# Reshaping a Minibinder for tRNA(adenine(34)) Deaminase, Round by Round

One arginine stands out on the surface this binder was built to cover, because close behind it in the chain come an aspartate and a glutamate. A binder placed here has to answer both kinds of charge, and a greasy patch beside them. The target is a tRNA(adenine(34)) deaminase from Nocardiaceae, an enzyme that converts a wobble-position adenosine in tRNA to inosine.

Target sequence: MEPDEAVGLALSVAGEGLSAGEMPIGAVVFDDERILGRAYTQEKALGRRMVHADLLAIQQADEMLGFTHPAGTLTLAVNLEPCLMCMGAAITLGVRRVWFALPSPDDGAVALLDSWSPPQELSFFAKPDEIRGGIRSDEARAQFAVYAAGDGPPSMRAWAGDLASRADDGPPSRRPPGDA

The arginine is Arg136. Asp138 and Glu139 follow it, and the same helix continues through Ala142, Ala145, Val146 and Ala149. Across from these lie Leu11, Ser12, Gly15, Glu16, Leu18 and Ser19, with Gly150 and Asp151 at one edge.

The binder was a 73-residue helical minibinder.

Starting binder sequence: MKKTKKELAEKLKKKEPPFSKKTLKATFKVFKEVAKDLGLTPKEYYEEVKEKNPKVGEIYAAAGYESGYDYED

The two are predicted to dock like this:
């Protein structure tokens, strides 16, 4: 599955969440043969702060794989840059590619990986080989603009409106040019 | 068009933050993908959203208009 298609599925899942009244954050986890997890954020529906799209999709993939190996490469696609919790879960599952639309300046974890390395003896606990943002970011921005114009709590609408108005050039200091 | 998708689109383009023509087209593109993934036509999905979430439904109506789609067909 190509990056644009994969992030497109994450955007589609986020759109389902948006229609259900959730913050429009959606994630898919897949290998070379099939989708292993797909979820949108459910903090409103379940009343819990850790029910993030990425974590749910990763948990579904974990349940589906059990102790079996994925077919080829595990990929996480998400419409918003993963936070620290969700990136840790991705690494733990063995996700090697992370593709996302919109950077998350407040809680995005991609830059934090530059300052951390797993112990060498835990090679299965490796950082992703490929992390790519900015994929279909205008469409993710549009989803957050829709949420901001809706009926959600004022603080959440303000947060979504801020994401909708940000330029893609703004991740703080952590990205290496062309090499990372 | 009732009152209408054109008038809604023009109203949304004046909001802060504004819903530009580009933003409404991006919204409709994803909306169609959601409908497809659910096994629904855009019209069927629009009717569900309009019932459950009227404000979001208004935005999708305007997005369809800006993208040349008529939900009534």
């Amino acid at each position: 599955m190509e990056p644009d298609e994969a992030v497109g599925l994450a955007l589609s899942v986020a759109g389902e969440g948006l229609s259900a009244g959730e913050m429009p954050i959606g994630a898919v986890v897949f290998d070379d043969e099939r989708i292993l997890g797909r979820a949108y954020t459910q903090e409103k529906a379940l009343g819990r702060r850790m029910v993030h799209a990425d974590l749910l999709a990763i948990q579904q993939a974990d349940e589906m794989l059990g102790f079996t190996h994925p077919a080829g490469t595990l990929t996480l696609a998400v419409n918003l840059e993963p936070c620290l919790m969700c990136m840790g879960a991705a690494i733990t599952l063995g996700v090697r590619r992370v593709w996302f639309a919109l950077p998350s300046p407040d809680d995005g974890a991609v830059a934090l990986l530059d300052s951390w390395s797993p112990p060498q003896e835990l090679s299965f606990f490796a950082k992703p080989d490929e992390i790519r943002g900015g994929i279909r970011s205008d469409e993710a921005r549009a989803q957050f603009a829709v949420y901001a114009a809706g009926d959600g709590p004022p603080s959440m609408r303000a947060w979504a409106g801020d994401l909708a108005s940000r330029a893609d050039d703004g991740p703080p200091s952590r990205r290496p040019p062309g090499d990372a | 068009m009732k009152k209408t998708k054109k008038e809604l689109a023009e109203k949304l383009k004046k909001k802060e933050p504004p819903f530009s023509k580009k933003t409404l087209k991006a919204t409709f593109k994803v909306f169609k993908e959601v409908a497809k993934d659910l096994g629904l036509t855009p019209k069927e999905y629009y009717e569900e959203v309009k019932e459950k979430n009227p404000k979001v439904g208004e935005i999708y109506a305007a997005a369809g208009y800006e993208s040349g789609y008529d939900y009534e067909d």

Its helix 2 did most of the work. Lys22 and Lys29 formed salt bridges with Asp138 and Glu139, while Glu33 paired with Arg136. Phe19, in the loop just before that helix, covered the greasy patch.

Structures and effects alike were calculated from models of the interface; nothing was tested at the bench. Each round altered the working design, and its mutations were kept only if the prediction improved. It is worth guessing each result before reading on.

**Round 1.** Phe19Tyr, Glu33Ile and Asn53Ser were made together. Phe19 lay against the target's Ala145, Val146 and Ala149. Glu33, in helix 2, held a salt bridge with Arg136 but sat near the like-charged Glu139. Asn53, in a loop, only grazed Leu18, Ser19, Gly21 and Asp151. Should all three be made, recognition of the target was predicted to deteriorate sharply, so the working design stayed as it was. The model found no trustworthy placement for the variant, leaving no new contacts to read. Isoleucine has no charge to offer Arg136, which may have contributed.

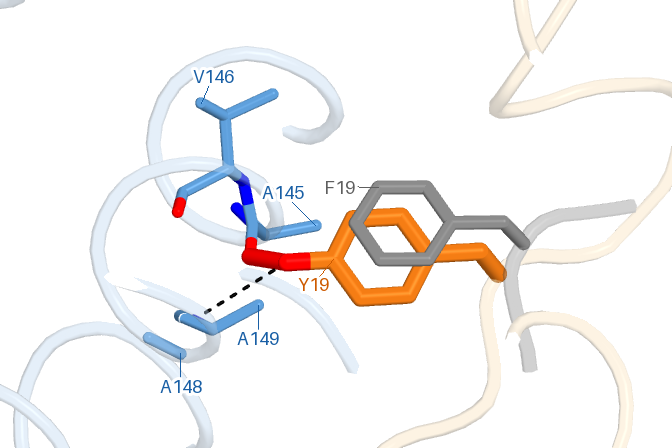
Phe19Tyr near the target's Ala145, Val146, Ala148 and Ala149, with the old side chain in gray, the new one in orange and the target's residues in blue. Throughout, dashed lines are the polar contacts of just the one model drawn; the text counts only contacts that most of the models share.

**Round 2.** The next set was Phe19Tyr, Ala26Asp and Val49Thr. Phe19 covered the same alanine and valine patch as before. Ala26, in helix 2, rested on the target's Glu139, and Val49, in helix 3, made slight contact with Ser19. Predicted call on the trio: reduces binding, by a wide margin. None of it was kept. Again the binder could not be placed reliably. Aspartate would have put a negative charge beside the negative Glu139, a likely source of repulsion, though the three mutations were not separated.

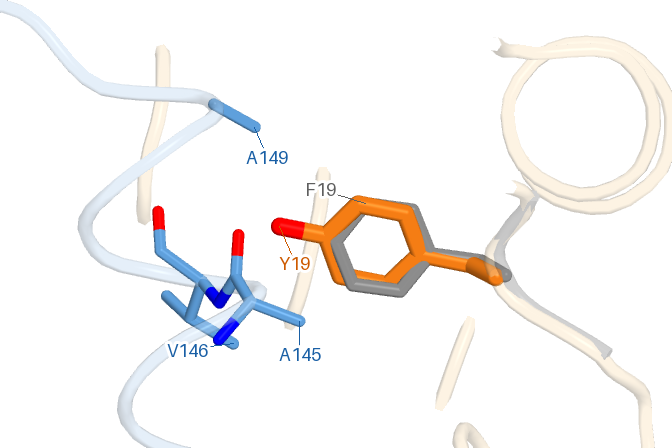
Phe19Tyr laid onto the earlier design's pose, beside the target's Ala145, Val146 and Ala149.

**Round 3.** Two mutations were paired here, Thr23Ile and Ile59Leu. Thr23, in helix 2, sat against the target's Ala142, and Ile59, in helix 4, against Val146. Incorporating both was predicted to reduce affinity heavily, and the working design was left alone. The modelled complex was too uncertain to show what the new side chains touched. Ile59Leu was a mild exchange of one greasy residue for another. Losing threonine's polar hydroxyl at position 23 may have mattered more, but the pair cannot settle that.

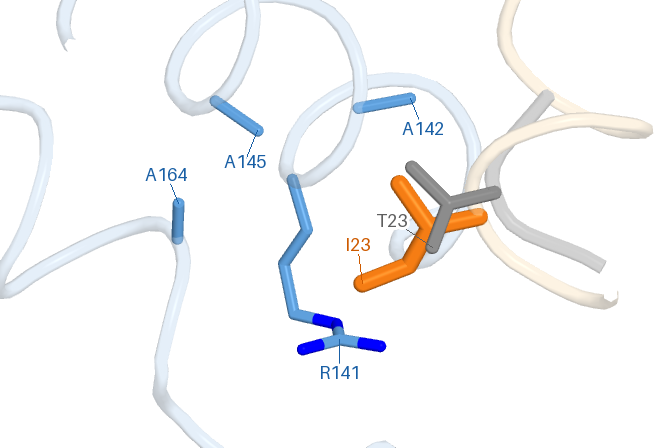
Thr23Ile with the target's Arg141, Ala142, Ala145 and Ala164.

**Round 4.** Leu38Phe was combined with Tyr60Arg. Leu38, in helix 2, lay along the target's Glu16. Tyr60, in helix 4, brushed Gly15, Leu18 and Ser19. With both in place, recognition of the target was predicted to deteriorate greatly, and neither was carried forward. No dependable arrangement of the two proteins emerged. Phenylalanine is bulkier than leucine and may have been hard to fit beside Glu16, but Tyr60Arg could equally have been to blame.

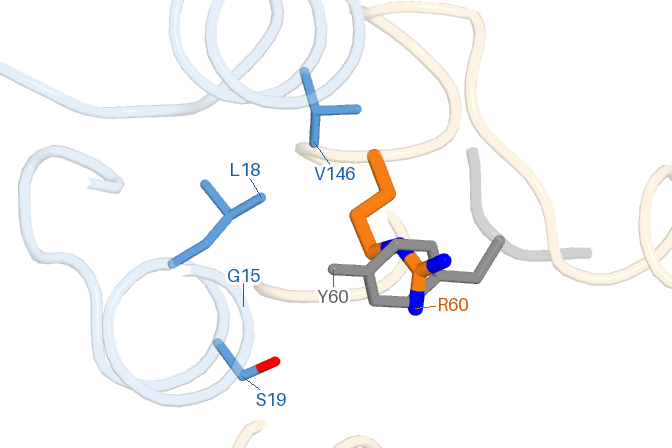
Tyr60Arg laid onto the earlier design's pose, near the target's Gly15, Leu18, Ser19 and Val146.

**Round 5.** Thr23Val, Glu33Tyr and Lys43Glu came together. Thr23 rested on the target's Ala142, and Glu33 held its salt bridge with Arg136. Lys43, in helix 3, had no lasting contact with the target. Predicted call: reduces binding, again by a large amount. The working design remained unchanged. The variant's position on the target was unclear, so its contacts could not be compared. Tyrosine, like the isoleucine tried earlier at position 33, lacks the negative charge that had paired with Arg136, a plausible part of the loss.

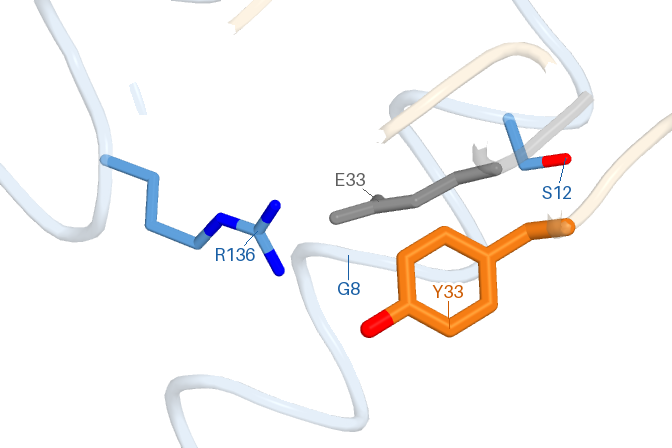
Glu33Tyr laid onto the earlier design's pose, facing the target's Gly8, Ser12 and Arg136.

**Round 6.** This round joined Thr27His to Val56Ala. Thr27, in helix 2, made only light contact with the target's Ala142 and Val146. Val56, in helix 4, sat squarely against Val146. Incorporating the pair was predicted to cut affinity severely, and both were dropped. The model gave no firm docking to interpret. Histidine is larger than threonine and may have crowded the two target residues, although the smaller alanine at position 56 also changed the surface offered to Val146.

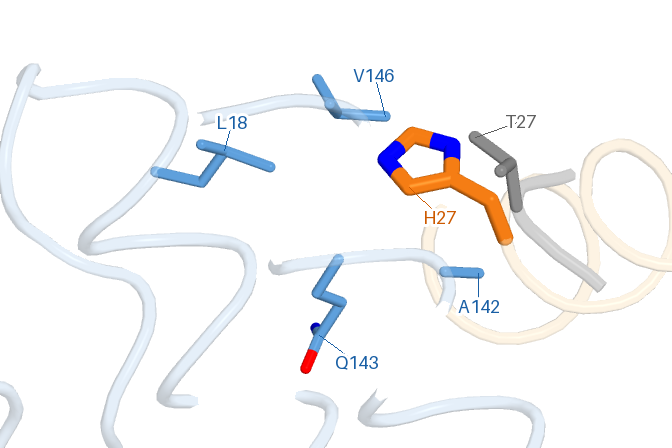
Thr27His near the target's Leu18, Ala142, Gln143 and Val146.

**Round 7.** Phe19Gln and Lys29Pro were tried as a pair. Phe19 covered Ala145, Val146 and Ala149 on the target. Lys29, in helix 2, leaned on Glu139 and formed a salt bridge with it, despite having Arg136 close by. Should both be made, recognition of the target was predicted to deteriorate drastically. The working design stood. No reliable pose was found. Proline cannot supply lysine's positive charge and tends to disrupt helices, so Lys29Pro was a likely contributor, with the polar glutamine at 19 another possible one.

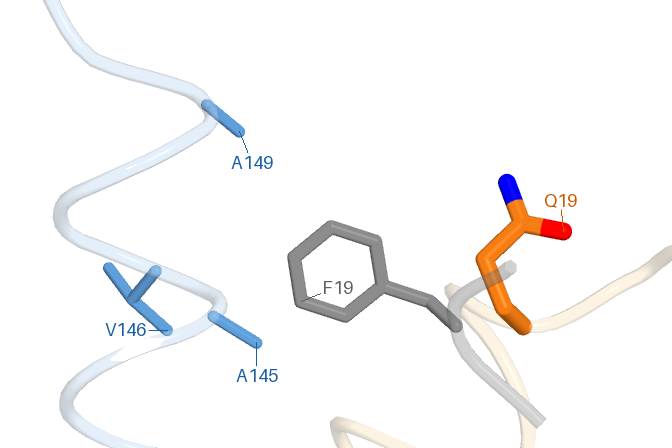
Phe19Gln laid onto the earlier design's pose, beside the target's Ala145, Val146 and Ala149.

**Round 8.** Ala9Val, in helix 1, was made with Glu51Lys, in helix 3. Neither original residue had a steady contact with the target. Predicted call on the two together: enhances binding, by a wide margin. Val9 and Lys51 therefore both entered the working design. Neither new side chain touched the target either. The gain in contact appeared elsewhere, with the binder's Pro17 now resting on Ala145 and Gly161. The contacts do not explain how two remote mutations brought this about, or which of them mattered.

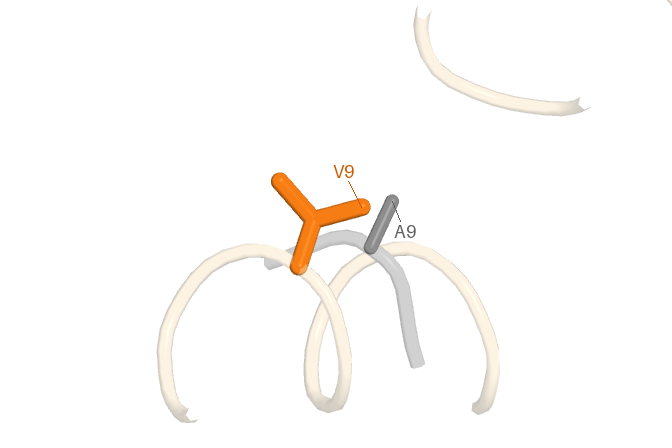
Ala9Val, with no target residue close enough to be drawn.

**Round 9.** From the updated design, Ala26His was paired with Tyr60Phe. Ala26 sat against the target's Glu139, and Tyr60 skimmed Leu18 and Ser19. Incorporating both was predicted to reduce affinity by a large margin, so Val9 and Lys51 stayed and the new pair did not. The binder's placement became unreliable. Histidine is much larger than alanine, and the space next to Glu139 may not have allowed it. Tyr60Phe removed only a hydroxyl, but its share could not be separated.

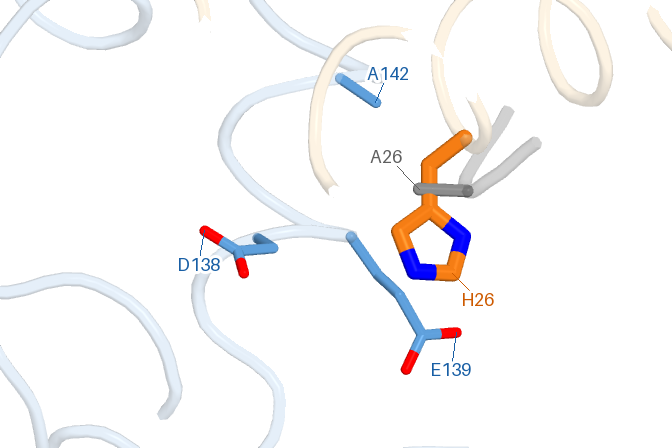
Ala26His with the target's Asp138, Glu139 and Ala142.

**Round 10.** The mutations were Phe19Ala and Leu38Pro. Phe19 still covered Ala145, Val146 and Ala149 of the target, and Leu38 still lay along Glu16. With the two combined, recognition of the target was predicted to deteriorate profoundly, and the working design was retained. The model could not say with any assurance where the variant sat. Proline within helix 2 may well have disturbed the helix that carried most of the contacts, while alanine at 19 left far less greasy surface.

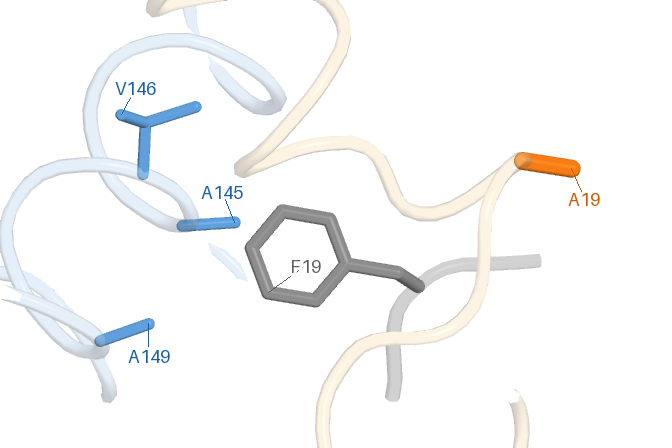
Phe19Ala laid onto the earlier design's pose, near the target's Ala145, Val146 and Ala149.

**Round 11.** Phe19Ala returned, this time beside Val30Glu. Phe19 had its usual three neighbors on the target. Val30, in helix 2, rested on Leu11 and Glu139. Predicted call: reduces binding, very substantially. Neither mutation was kept. As before, no pose was sound enough to read. Glutamate at position 30 would have brought a negative charge close to the target's own Glu139, which probably did not help, and the loss of the ring at 19 may have added to the damage.

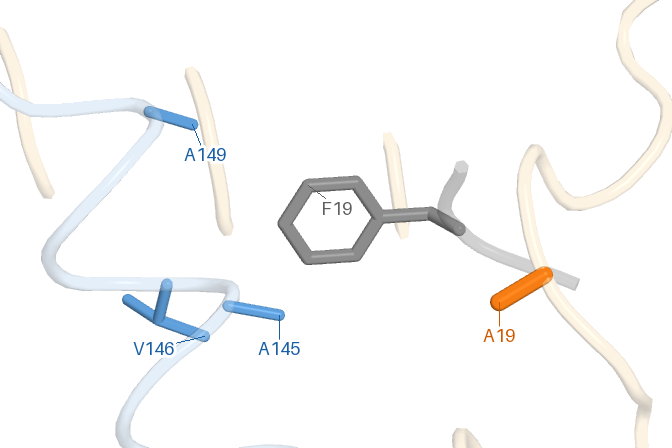
Phe19Ala, in its pairing with Val30Glu, laid onto the earlier design's pose by the target's Ala145, Val146 and Ala149.

**Round 12.** Lys29Ile, Asp37Phe and Tyr45Ile were introduced at once. Lys29 held the salt bridge with the target's Glu139. Asp37, also in helix 2, hydrogen-bonded to Ser12, and Tyr45, in helix 3, hydrogen-bonded to Ser19. Incorporating all three was predicted to reduce affinity very strongly, and the working design did not change. The complex could not be modelled with confidence. Each mutation replaced a charged or polar side chain with a greasy one, so the variant had lost the means to make any of those three bonds.

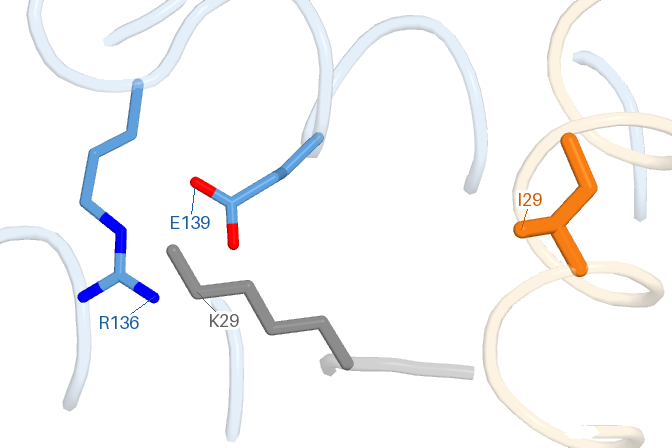
Lys29Ile laid onto the earlier design's pose, between the target's Arg136 and Glu139.

**Round 13.** Lys22Tyr, Val30Leu and Lys52Asn formed the next set. Lys22, in helix 2, touched the target's Asp138 and held a salt bridge with it. Val30 lay on Leu11 and Glu139, and Lys52, in helix 3, lightly met Ser19 and Ala20. Should the trio be made, recognition of the target was predicted to deteriorate, plainly but not drastically. It was set aside. This time the contacts were readable. Tyr22 still lay on Asp138, but without a charge it could not keep the salt bridge. Leu30 exchanged Leu11 for Gln143 while staying on Glu139, and Asn52 touched nothing steadily. Ala26 and Lys29 no longer rested on Glu139. New contacts from Lys15 to Ala149, from Tyr45 to Ser19, and from the Asn53 side chain to the backbone of Ser19 did not make up the difference.

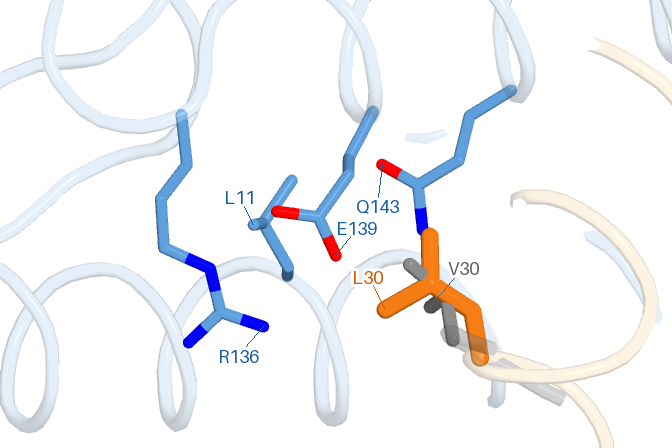
Val30Leu with the target's Leu11, Arg136, Glu139 and Gln143.

**Round 14.** Phe19Tyr was joined by Glu33Gln and Ile59Thr. Phe19 covered Ala145, Val146 and Ala149 on the target, Glu33 paired with Arg136, and Ile59 sat on Val146. Predicted call on the three: reduces binding, by a wide margin. The working design held. Tyr19 kept only Ala145, Gln33 had no steady partner, and Thr59 merely grazed Ala149. Pro17 also let go of Ala145. Glutamine is close to glutamate in size but uncharged, so it could not restore the salt bridge with Arg136, a probable part of the loss.

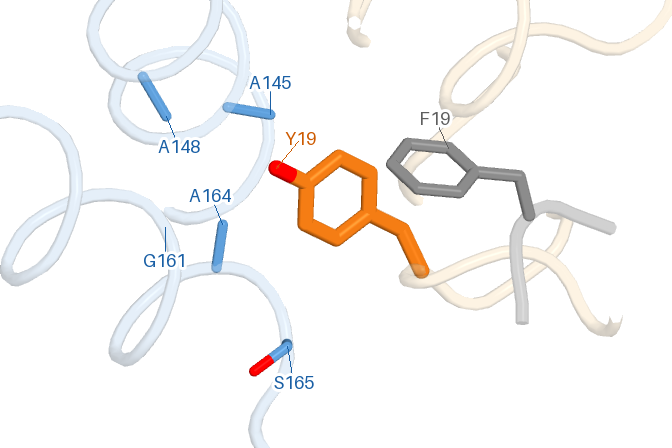
Phe19Tyr, with the old binder laid onto the new pose, near the target's Ala145, Ala148, Gly161, Ala164 and Ser165.

**Round 15.** Pro17Ala, Lys29Glu and Lys52Glu were combined. Pro17, in the loop before helix 2, rested on the target's Ala145 and Gly161. Lys29 held its salt bridge with Glu139, and Lys52 touched Ser19 and Ala20 lightly. Incorporating these was predicted to reduce affinity enormously, and all three were discarded. The variant had no credible placement. Glutamate at position 29 would have met the target's Glu139 with the same charge, turning attraction into likely repulsion. What Pro17Ala did alone remained unknown.

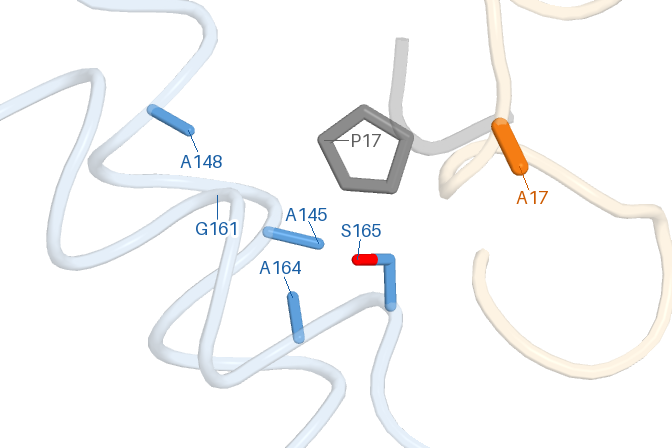
Pro17Ala with the target's Ala145, Ala148, Gly161, Ala164 and Ser165.

**Round 16.** Glu16Asn, Lys52Ser and Tyr60Leu were next. Glu16, in a loop, had no steady target contact. Lys52 and Tyr60 had only faint ones, Lys52 with Ser19 and Ala20, and Tyr60 with Leu18 and Ser19. With all three made, recognition of the target was predicted to deteriorate severely, so the working design was kept. The model lost its hold on where the binder sat. Contacts this slight do not account for so large a drop, and no single mutation can be singled out.

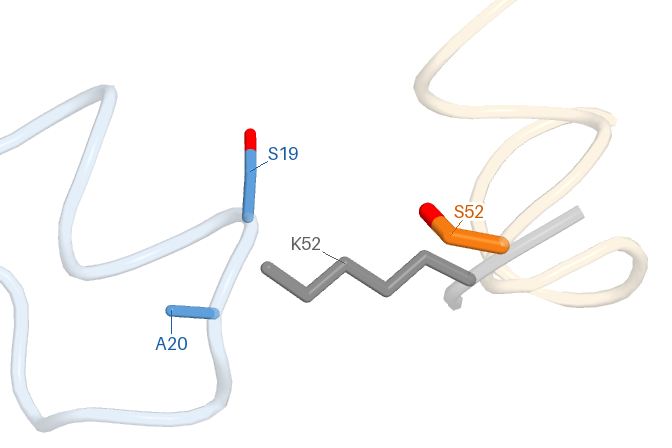
Lys52Ser laid onto the earlier design's pose, near the target's Ser19 and Ala20.

**Round 17.** Glu33Phe was paired with Tyr45Leu. Glu33 held the salt bridge with the target's Arg136, and Tyr45 hydrogen-bonded to Ser19. Predicted call: reduces binding, to a large degree. Both were left out. No convincing pose was available to show where the new side chains went. Phenylalanine carries no charge to pair with Arg136, and leucine cannot hydrogen-bond through its side chain, so the variant probably gave up two polar links together.

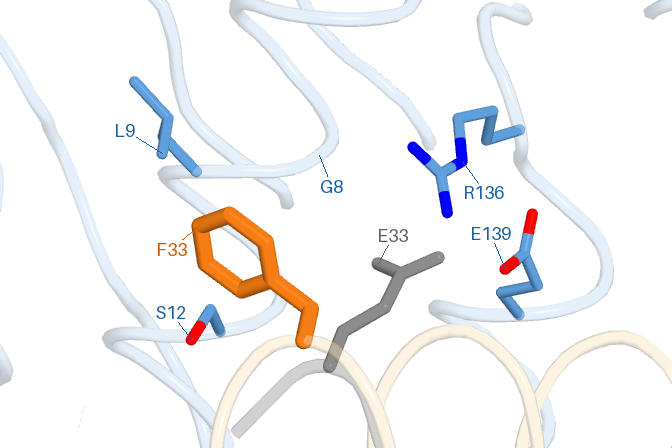
Glu33Phe laid onto the earlier design's pose, near the target's Gly8, Leu9, Ser12, Arg136 and Glu139.

**Round 18.** Thr4Ser, Phe19Leu and Gly64Ala were made together. Thr4, in helix 1, and Gly64, in helix 4, had no steady contact with the target, while Phe19 covered Ala145, Val146 and Ala149. Incorporating the three was predicted to boost affinity by a clear margin, and all were adopted. Leu19 stayed on Ala145 and Val146 but gave up Ala149. Thr27 now rested on Val146, and the Asn53 side chain hydrogen-bonded to the backbone of Leu18, while Val56 left Val146. Leucine is smaller than phenylalanine yet still greasy, which may be why it suited this patch. Ser4 and Ala64 remained away from the target, and their share is unknown.

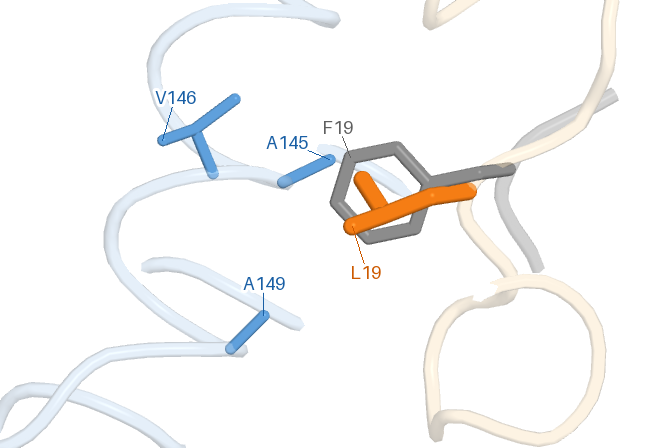
Phe19Leu beside the target's Ala145, Val146 and Ala149.

That last variant was the overall best, predicted to bind far better than the starting design. It carried Ser4, Val9, Leu19, Lys51 and Ala64.

Final binder sequence: MKKSKKELVEKLKKKEPPLSKKTLKATFKVFKEVAKDLGLTPKEYYEEVKKKNPKVGEIYAAAAYESGYDYED

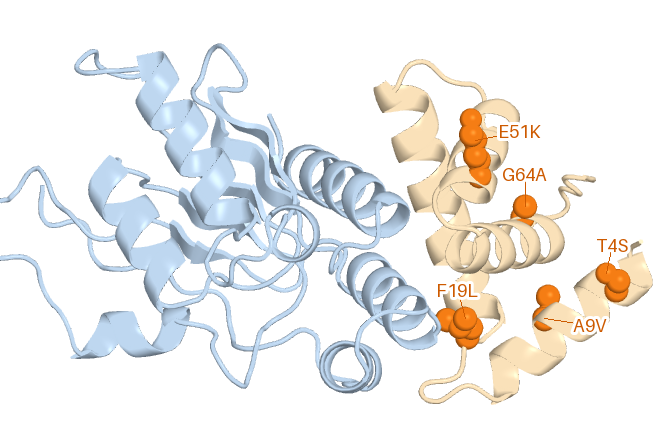
The whole final complex, with the target in pale blue, the binder in pale orange, and the side chains that differ from the start shown as orange spheres.

**What this target wants from a binder**

The predictions favor a helix that answers the target's charges in order. Lysine at binder position 22 suits Asp138, lysine at 29 suits Glu139, and glutamate at 33 suits Arg136. Proline, isoleucine and glutamate all fared badly at 29, as did isoleucine, tyrosine, glutamine and phenylalanine at 33. Every one of these was tried alongside other mutations, but the pattern is consistent with a need for the right charge.

Beside Ala145 and Val146, the predictions favor a greasy side chain of middling size at position 19. Leucine came out ahead of phenylalanine, though in company with two other mutations. Tyrosine, glutamine and alanine all appeared in losing sets. Pro17 supports the same patch.

Near Glu139, small Ala26 and greasy Val30 look worth keeping, and added negative charge looks unwise. Asp37 and Tyr45 offer hydrogen bonds to Ser12 and Ser19, and their greasy replacements appeared only in losing sets. Proline within helix 2 is best avoided.

Light contact is not proof that a position is free to change. Sets that altered Lys52 or Tyr60 all lost, though never with those mutations alone. Nor does distance make a residue irrelevant, since Val9 and Lys51 came with a large predicted gain that their own contacts do not explain.